# A minibinder for an ArsR family regulator

A phenylalanine near the N terminus is the landmark of this site on a bacterial ArsR family transcriptional regulator. Its ring lies in a largely hydrophobic, helical surface bordered by polar loops.

Target sequence: MRDLVNVFKALADSMRLRILKMLEKKRMCVCELTAVLKIKQSSVSHHLKILKDAGLVNDVRDGLWIDYELAREKYNDYAPGLLKELNSWLKDDAKIVKDIKMAKKVDRKDICNS

Starting binder, 63 residues: MSDEEDWEFELIFRVAKPMAKKLVKKAFSNDGGDISEEEIEEFMREFKELMAELYKEKKKKES

In silico complex, binder last:
Amino acid sequence: MRDLVNVFKALADSMRLRILKMLEKKRMCVCELTAVLKIKQSSVSHHLKILKDAGLVNDVRDGLWIDYELAREKYNDYAPGLLKELNSWLKDDAKIVKDIKMAKKVDRKDICNS
Amino acid sequence: MSDEEDWEFELIFRVAKPMAKKLVKKAFSNDGGDISEEEIEEFMREFKELMAELYKEKKKKES
Repeated sequence: MRDLVNVFKALADSMRLRILKMLEKKRMCVCELTAVLKIKQSSVSHHLKILKDAGLVNDVRDGLWIDYELAREKYNDYAPGLLKELNSWLKDDAKIVKDIKMAKKVDRKDICNS
Repeated sequence: MSDEEDWEFELIFRVAKPMAKKLVKKAFSNDGGDISEEEIEEFMREFKELMAELYKEKKKKES
């Protein structure tokens, strides 16, 4: 029950929902997410921590980069199951469509220094 | 994993899915605003009430 409450709270924010919808398409680092959302990078990092603590995203090391991806299905974990449902939600939302188009264009090598 | 744990997970998820959909719609309709603490508390109260009804329904089937 506590874990489910944390999932609900994590989903109760439009910026976090935008992050989740972009991560449906590809792994992204903080710098790439920041480029699309156009808010402070520290704010993006804070949102990712909330999503990770709720079990909605995982970090993945790729050399010197840390990427984020949607959490995989876990036994007795509500977060991955709700992520499957989220895949069908907000698809036609104009803001989400724009976010996804921008996410496909950003490349860490072009916009982020390592 | 026991069948009772699988059944309880499915029961909880059955309620959580439509509730999460409502929450997502509300959060996004607020155009970048957060859902208030009062709204989250009301949401959780509704969730608990629906869970109580589904547990009653589950017990009837097992009787």

The binder laid two helices and their connecting loop against this surface, meeting the landmark, target Phe8, from both helices. All structures and binding effects here are model predictions, and experiments might show something different. Each design made two swaps in the binder and was compared with the reference, the best design up to that point.

## The pocket around target Leu17 and Ile96

The first design combined K21I with F28N and scored below the reference. No reliable binding pose emerged. In the starting binder, Lys21 had rested on target Trp89, and Phe28, at the end of helix 1, had reached target Ser14, Leu17, Arg18, Leu90, Asp93, Lys95 and Ile96. A small amide probably suited that partly hydrophobic pocket poorly, although K21I may have shared the cost.

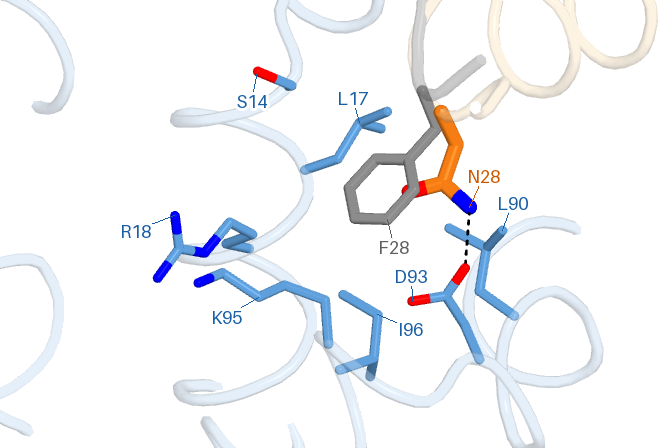
F28N beside target Leu17, Leu90 and Ile96, with the old side chain gray, the new one orange and target residues blue. Here and below, any dashes link polar atoms that lie close in one sampled model; the text goes by what most predictions agree on, which may be fewer bonds.

F28M with F43Y had essentially no predicted effect. Methionine, flexible and nonpolar, kept target Ser14, Leu17, Leu90 and Ile96 but gave up the charged Arg18, Asp93 and Lys95. On helix 2, Tyr43 failed to maintain the contact that Phe43 had made with target Phe8.

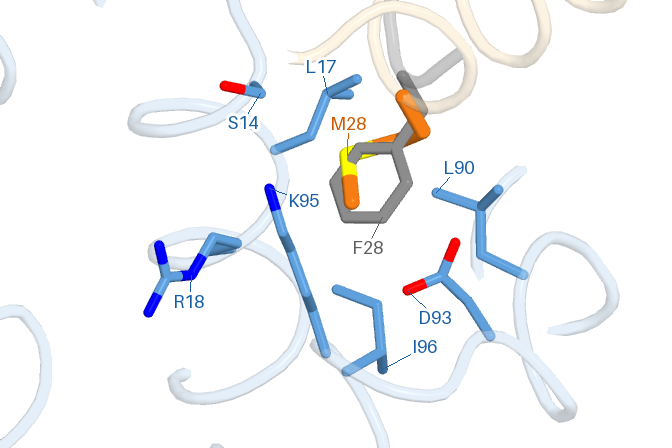
F28M among target Ser14, Leu17, Leu90 and Ile96.

Pairing K17I with F28M also left the score about level. Met28 made the same reduced set of contacts. Ile17 retained lysine's contact with target Glu85 and added Trp89, while binder Ala20 lost target Leu82. The pocket apparently did not require an aromatic ring.

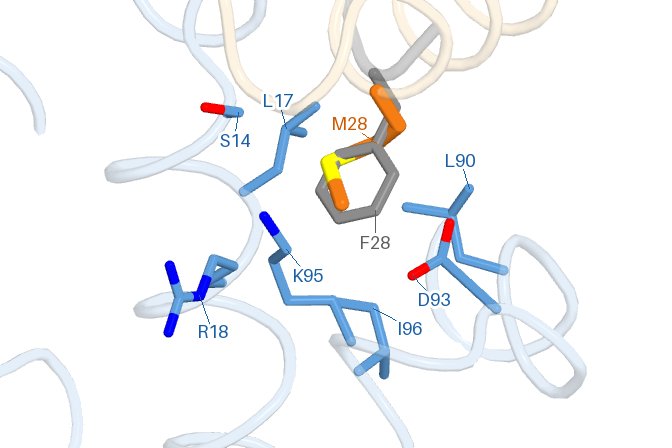
F28M near target Leu17, Arg18 and Leu90.

D6N and A27S together made no appreciable difference to the score. Neither side chain at binder position 6 held a steady target contact. Ala27 had sat against target Ala12, whereas the more polar serine only grazed the stretch from Leu11 to Ser14, along with Leu17. Binder Asp34 gained target Asp13, and Phe28 lost target Lys95.

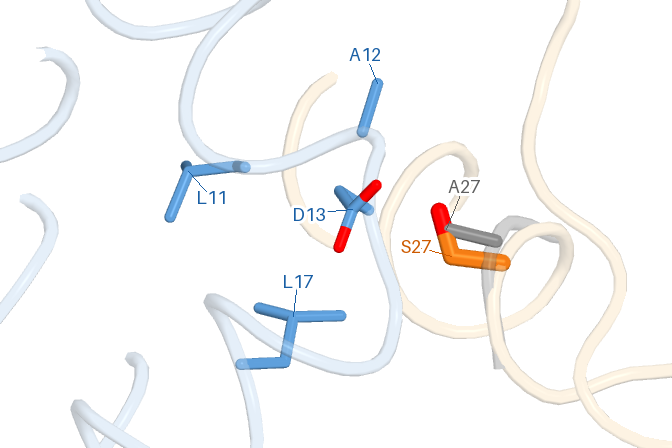
A27S with target Leu11, Ala12, Asp13 and Leu17.

The design carrying F28M and M44L scored above the reference and replaced it. Met28 now retained target Lys95 as well as Ser14, Leu17, Leu90 and Ile96. Leu44, on helix 2, met target Val5 and Phe8 as methionine had, and binder Val24 gained target Leu11. Since F28M had appeared in two neutral pairs, a better fit of the less flexible leucine was a plausible explanation, but neither swap was tested alone.

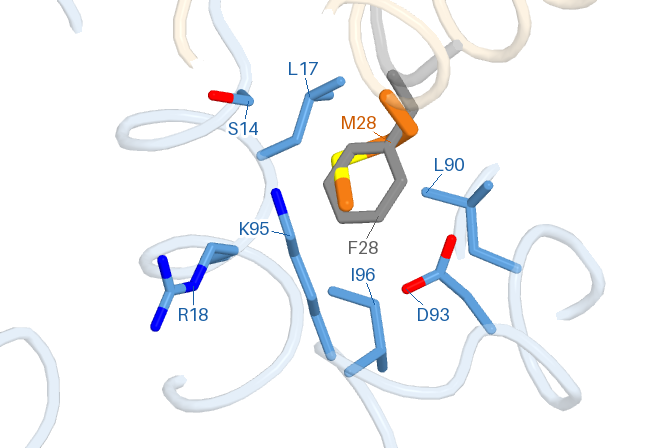
F28M in the pocket lined by target Leu17, Leu90, Lys95 and Ile96.

## Helix 1 along target Tyr78 and Trp89

For F9L with A20G, the predicted effect was negative. The ring of binder Phe9 had spanned target Asn76, Asp77 and Tyr78, but leucine reached only Tyr78. Ala20 had fitted against target Phe8, Leu82 and Trp89, while glycine merely brushed the two aromatics. Binder Ala16 and Val24 also lost target Leu4 and Leu86, respectively. Both swaps removed nonpolar surface, so either could have contributed.

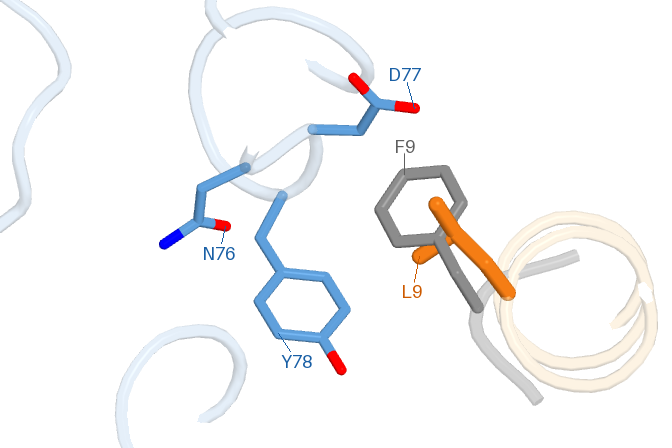
F9L beside target Asn76, Asp77 and Tyr78.

I12G with I35M fell below the reference. Binder Ile12 had leaned on target Tyr78, and glycine left only faint contact with that ring and Leu4. In the loop, Met35 stayed against target Ala12 and added a backbone hydrogen bond to it. The missing side chain, or glycine's low helix propensity, may have outweighed that bond.

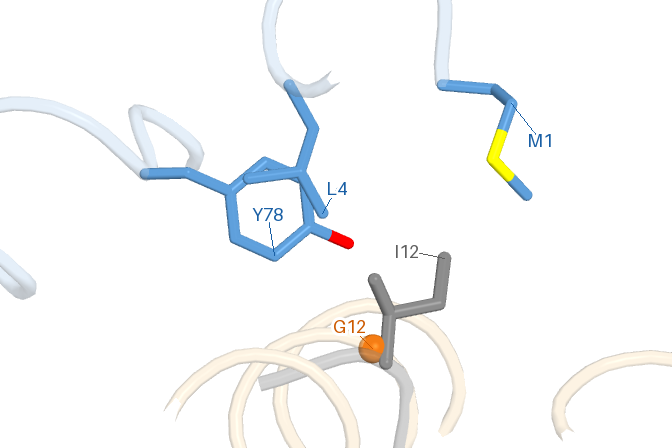
I12G near target Met1, Leu4 and Tyr78.

I12T and K17I had a positive predicted effect, and both were carried forward. Threonine, branched like isoleucine, preserved the contact with target Tyr78. Ile17 again reached target Trp89 as well as Glu85, offering the indole a nonpolar neighbour. Binder Phe13 gained target Tyr78, and Met51 gained target Met1. K17I had earlier belonged to a neutral pair, so the gain may have depended on Thr12 or on the changed background.

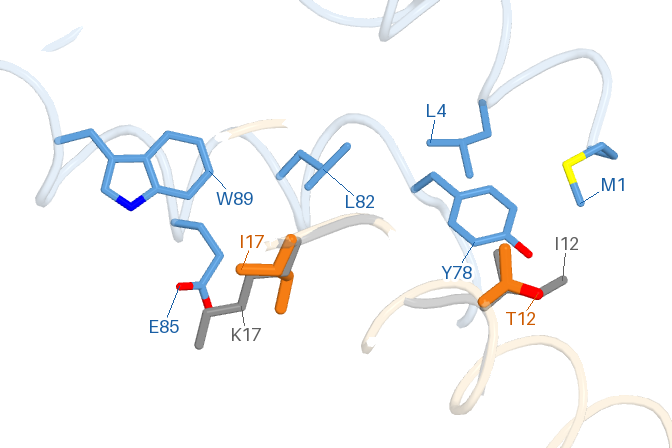
K17I and I12T with target Tyr78, Glu85 and Trp89.

With D6F and V24Y, the score dropped far below the new reference. The binder had no dependable pose. Asp6 had been only marginally in touch with target Asn76, but Val24 had been enclosed by target Leu11, Leu17, Trp89 and Leu90. Tyrosine was probably too large for that space, though D6F could not be ruled out.

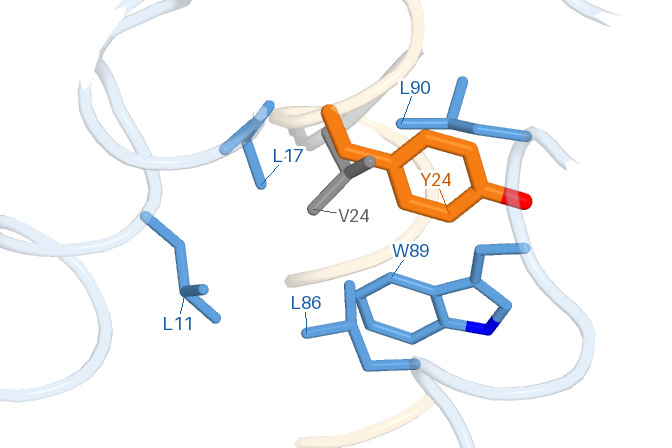
V24Y among target Leu11, Leu17, Leu86, Trp89 and Leu90.

## Target Phe8 and the neighbouring loop

A20G with F47M had a strongly negative predicted effect. Glycine again weakened the contacts with target Phe8 and Trp89. On helix 2, Phe47 had covered target Met1, Leu4 and Phe8, and methionine let go of Met1. Target Lys9 lost its salt bridge with binder Glu41 and its contact with Leu44, though it gained Ile40. Thinning the cover of target Phe8 from both helices at once may have been the problem.

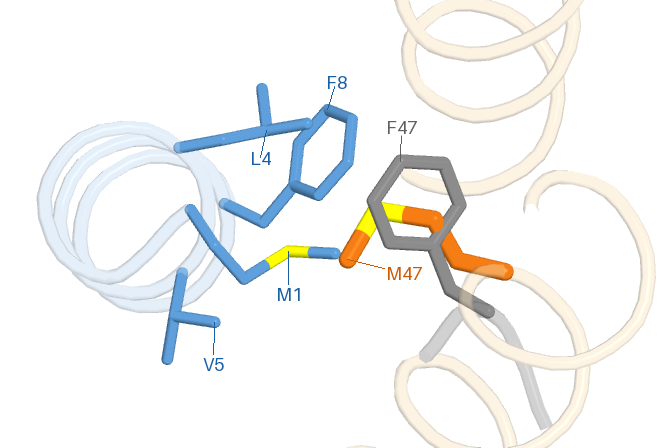
F47M facing target Met1, Leu4, Val5 and Phe8.

M19A and D34Y lifted the score above the reference, and this design took its place. Ala19 touched target Phe8, where the longer methionine had made no lasting contact. Tyr34 only skimmed target Ala12 and Asp13, but it removed a negative charge that had lain close to Asp13 in the starting binder. Backbone hydrogen bonds appeared from binder Gly33 to target Ser14 and from binder Ile35 to target Ala12. The loop seemed better seated, although the two swaps could not be separated.

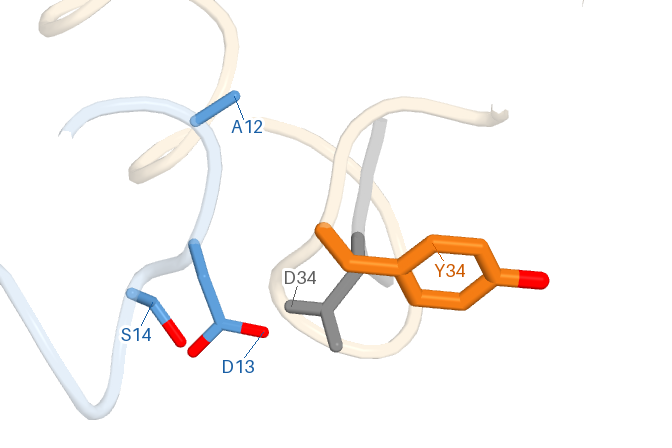
D34Y next to target Ala12, Asp13 and Ser14.

## The start of helix 1 and target Asn76 to Glu85

The design with F9L and I40M scored below the reference. Leu9 again held target Tyr78 but not Asn76 or Asp77, and binder Phe13 lost target Leu82. On helix 2, Ile40 had contacted target Ala12, whereas methionine met Lys9 instead. That lysine lost both binder Leu44 and the salt bridge with Glu41, so both helices were disturbed.

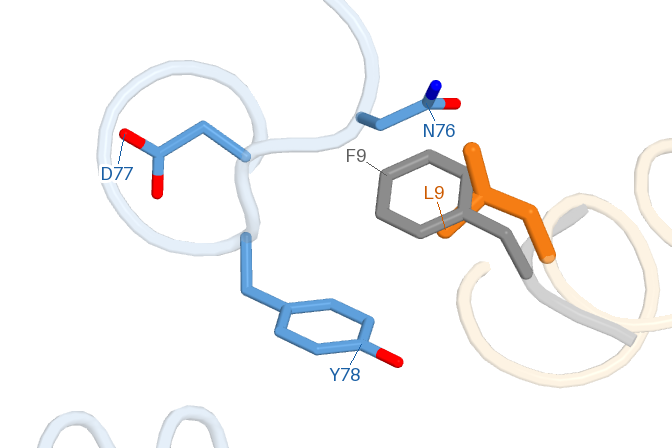
F9L against target Asn76, Asp77 and Tyr78.

The predicted effect of F9N with I17L was sharply negative. Asn9 made only glancing contact with target Asp77 and Tyr78, in place of the broad cover given by phenylalanine. Leu17 kept target Glu85 and added Leu82. Because that swap was conservative and lost no partner, removal of the ring was the likelier cause.

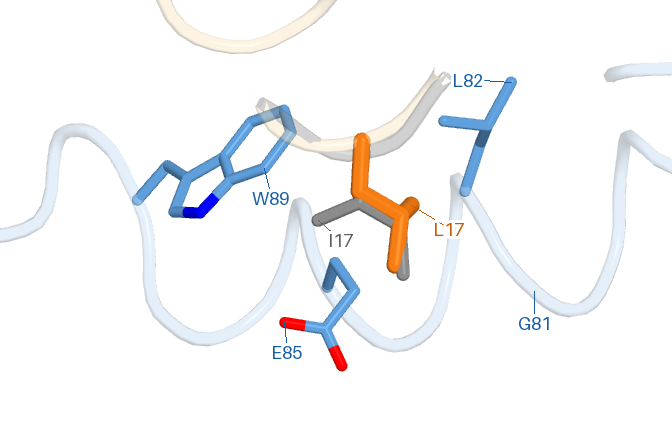
I17L with target Gly81, Leu82, Glu85 and Trp89.

F13Q with I35L scored about the same as the reference, which stayed in place. Gln13 kept target Tyr78 but surrendered the contacts of Phe13 with Gly81 and Leu82. Leu35 preserved both the contact and the backbone hydrogen bond with target Ala12. The salt bridge from binder Glu41 to target Lys9 disappeared, suggesting that neither it nor the ring at position 13 was essential.

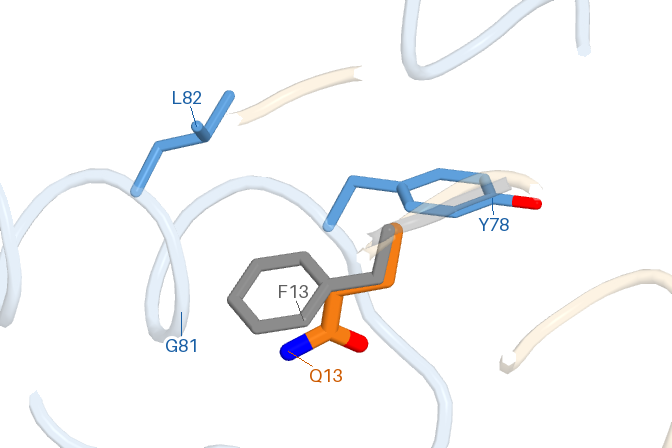
F13Q beside target Tyr78, Gly81 and Leu82.

## Binder positions 9, 20 and 23 and the loop

F9L and A20G, tried together on the current reference, scored far below it. Leu9 lost target Asn76 and Asp77, Gly20 scarcely reached target Phe8 and Trp89, and binder Phe13 lost target Leu82. The contacts did not explain why this pair cost more than before.

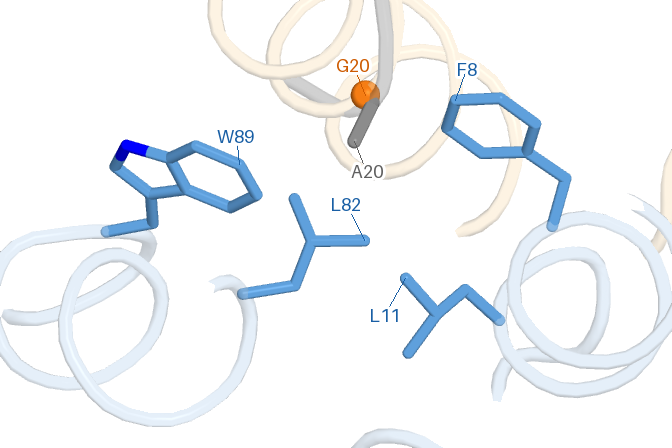
A20G among target Phe8, Leu11, Leu82 and Trp89.

When A20G was paired with I35L, the predicted effect was roughly neutral. Glycine was just as weakly engaged with target Phe8 and Trp89, while Leu35 maintained isoleucine's interactions with target Ala12. Binder Tyr34 gained target Asp13, Leu23 lost target Ala12, and the Glu41 salt bridge broke. Losing the methyl group at position 20 was therefore tolerable in one setting, and may have mattered mainly when Phe9 or Phe47 was also replaced.

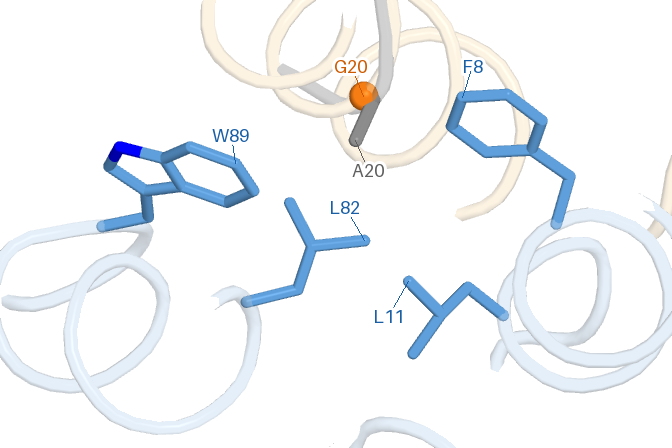
A20G near target Phe8 and Trp89.

F9L with R14K had a negative predicted effect. Leu9 reached target Asp77 and Tyr78 this time, but still missed Asn76. Neither arginine nor lysine at binder position 14 had a steady target contact, and the charge was unchanged. This was the clearest evidence that leucine could not replace the broad, flat ring of Phe9.

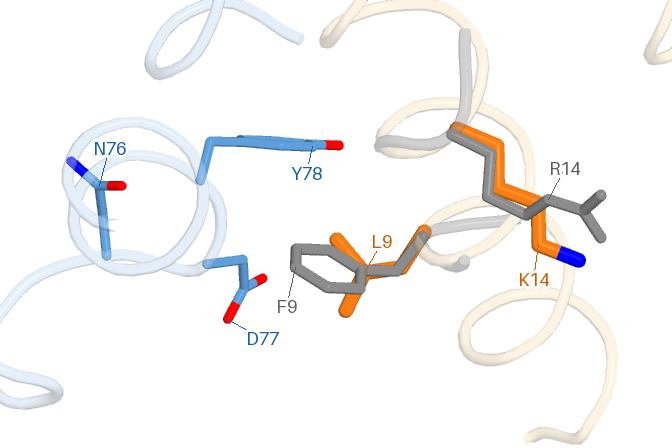
F9L and R14K with target Asn76, Asp77 and Tyr78.

L23P with I35L landed far below the reference. No trustworthy pose remained. Binder Leu23 had bridged target Phe8 and Ala12, and Ile35 had also met Ala12. I35L had appeared in two neutral designs, which pointed to proline: it lacks a backbone NH and probably distorted helix 1 while removing the leucine's contacts.

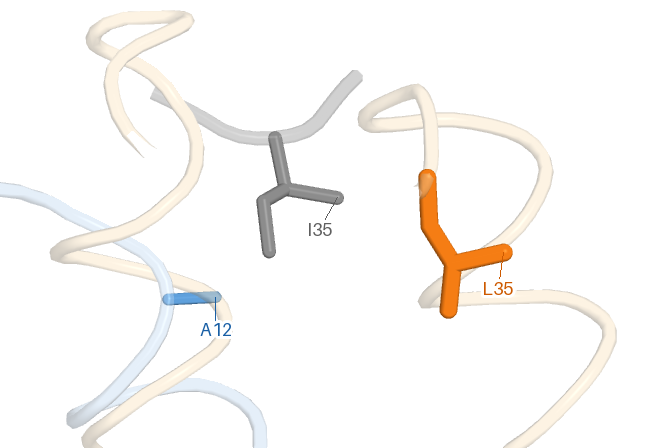
I35L overlaid on the reference pose, beside target Ala12.

## The interface as a whole

The best design was the reference established by M19A and D34Y, which also carried I12T, K17I, F28M and M44L. It scored far above the starting binder, and its interface was predicted with confidence.

Final sequence: MSDEEDWEFELTFRVAIPAAKKLVKKAMSNDGGYISEEEIEEFLREFKELMAELYKEKKKKES

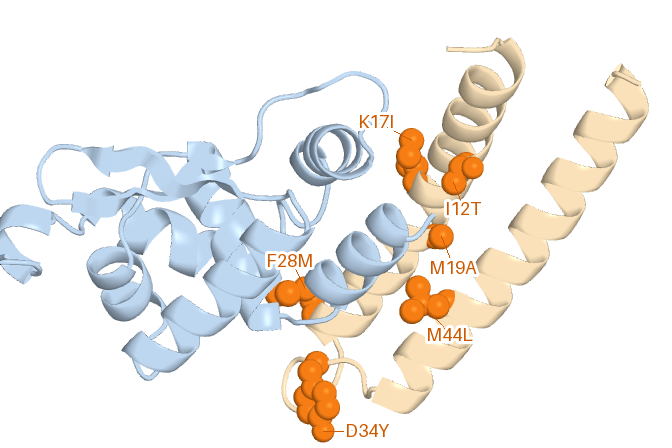
The final complex, with the target pale blue, the binder pale orange and side chains that differ from the start as orange spheres.

The predictions favored a nonpolar enclosure for target Phe8, formed by binder Ala19, Ala20 and Leu23 on helix 1 and Phe43, Leu44 and Phe47 on helix 2. Along helix 1, they favored phenylalanine at position 9 over target Asn76 to Tyr78, a compact branched residue at 24 among the target's leucines and Trp89, and a sizeable hydrophobic residue at 28, either methionine or phenylalanine. Threonine at 12 and isoleucine at 17 did well together. In the loop, the preferred design had an uncharged residue at 34 and backbone hydrogen bonds to target Ala12 and Ser14, with isoleucine or leucine acceptable at 35. Binder position 13 tolerated glutamine.

The predictions argued most consistently against shrinking binder Phe9. With less certainty, since swaps came in pairs, they disfavored tyrosine at 24, asparagine at 28, proline at 23, glycine at 12, and glycine at 20 when Phe9 or Phe47 was also lost.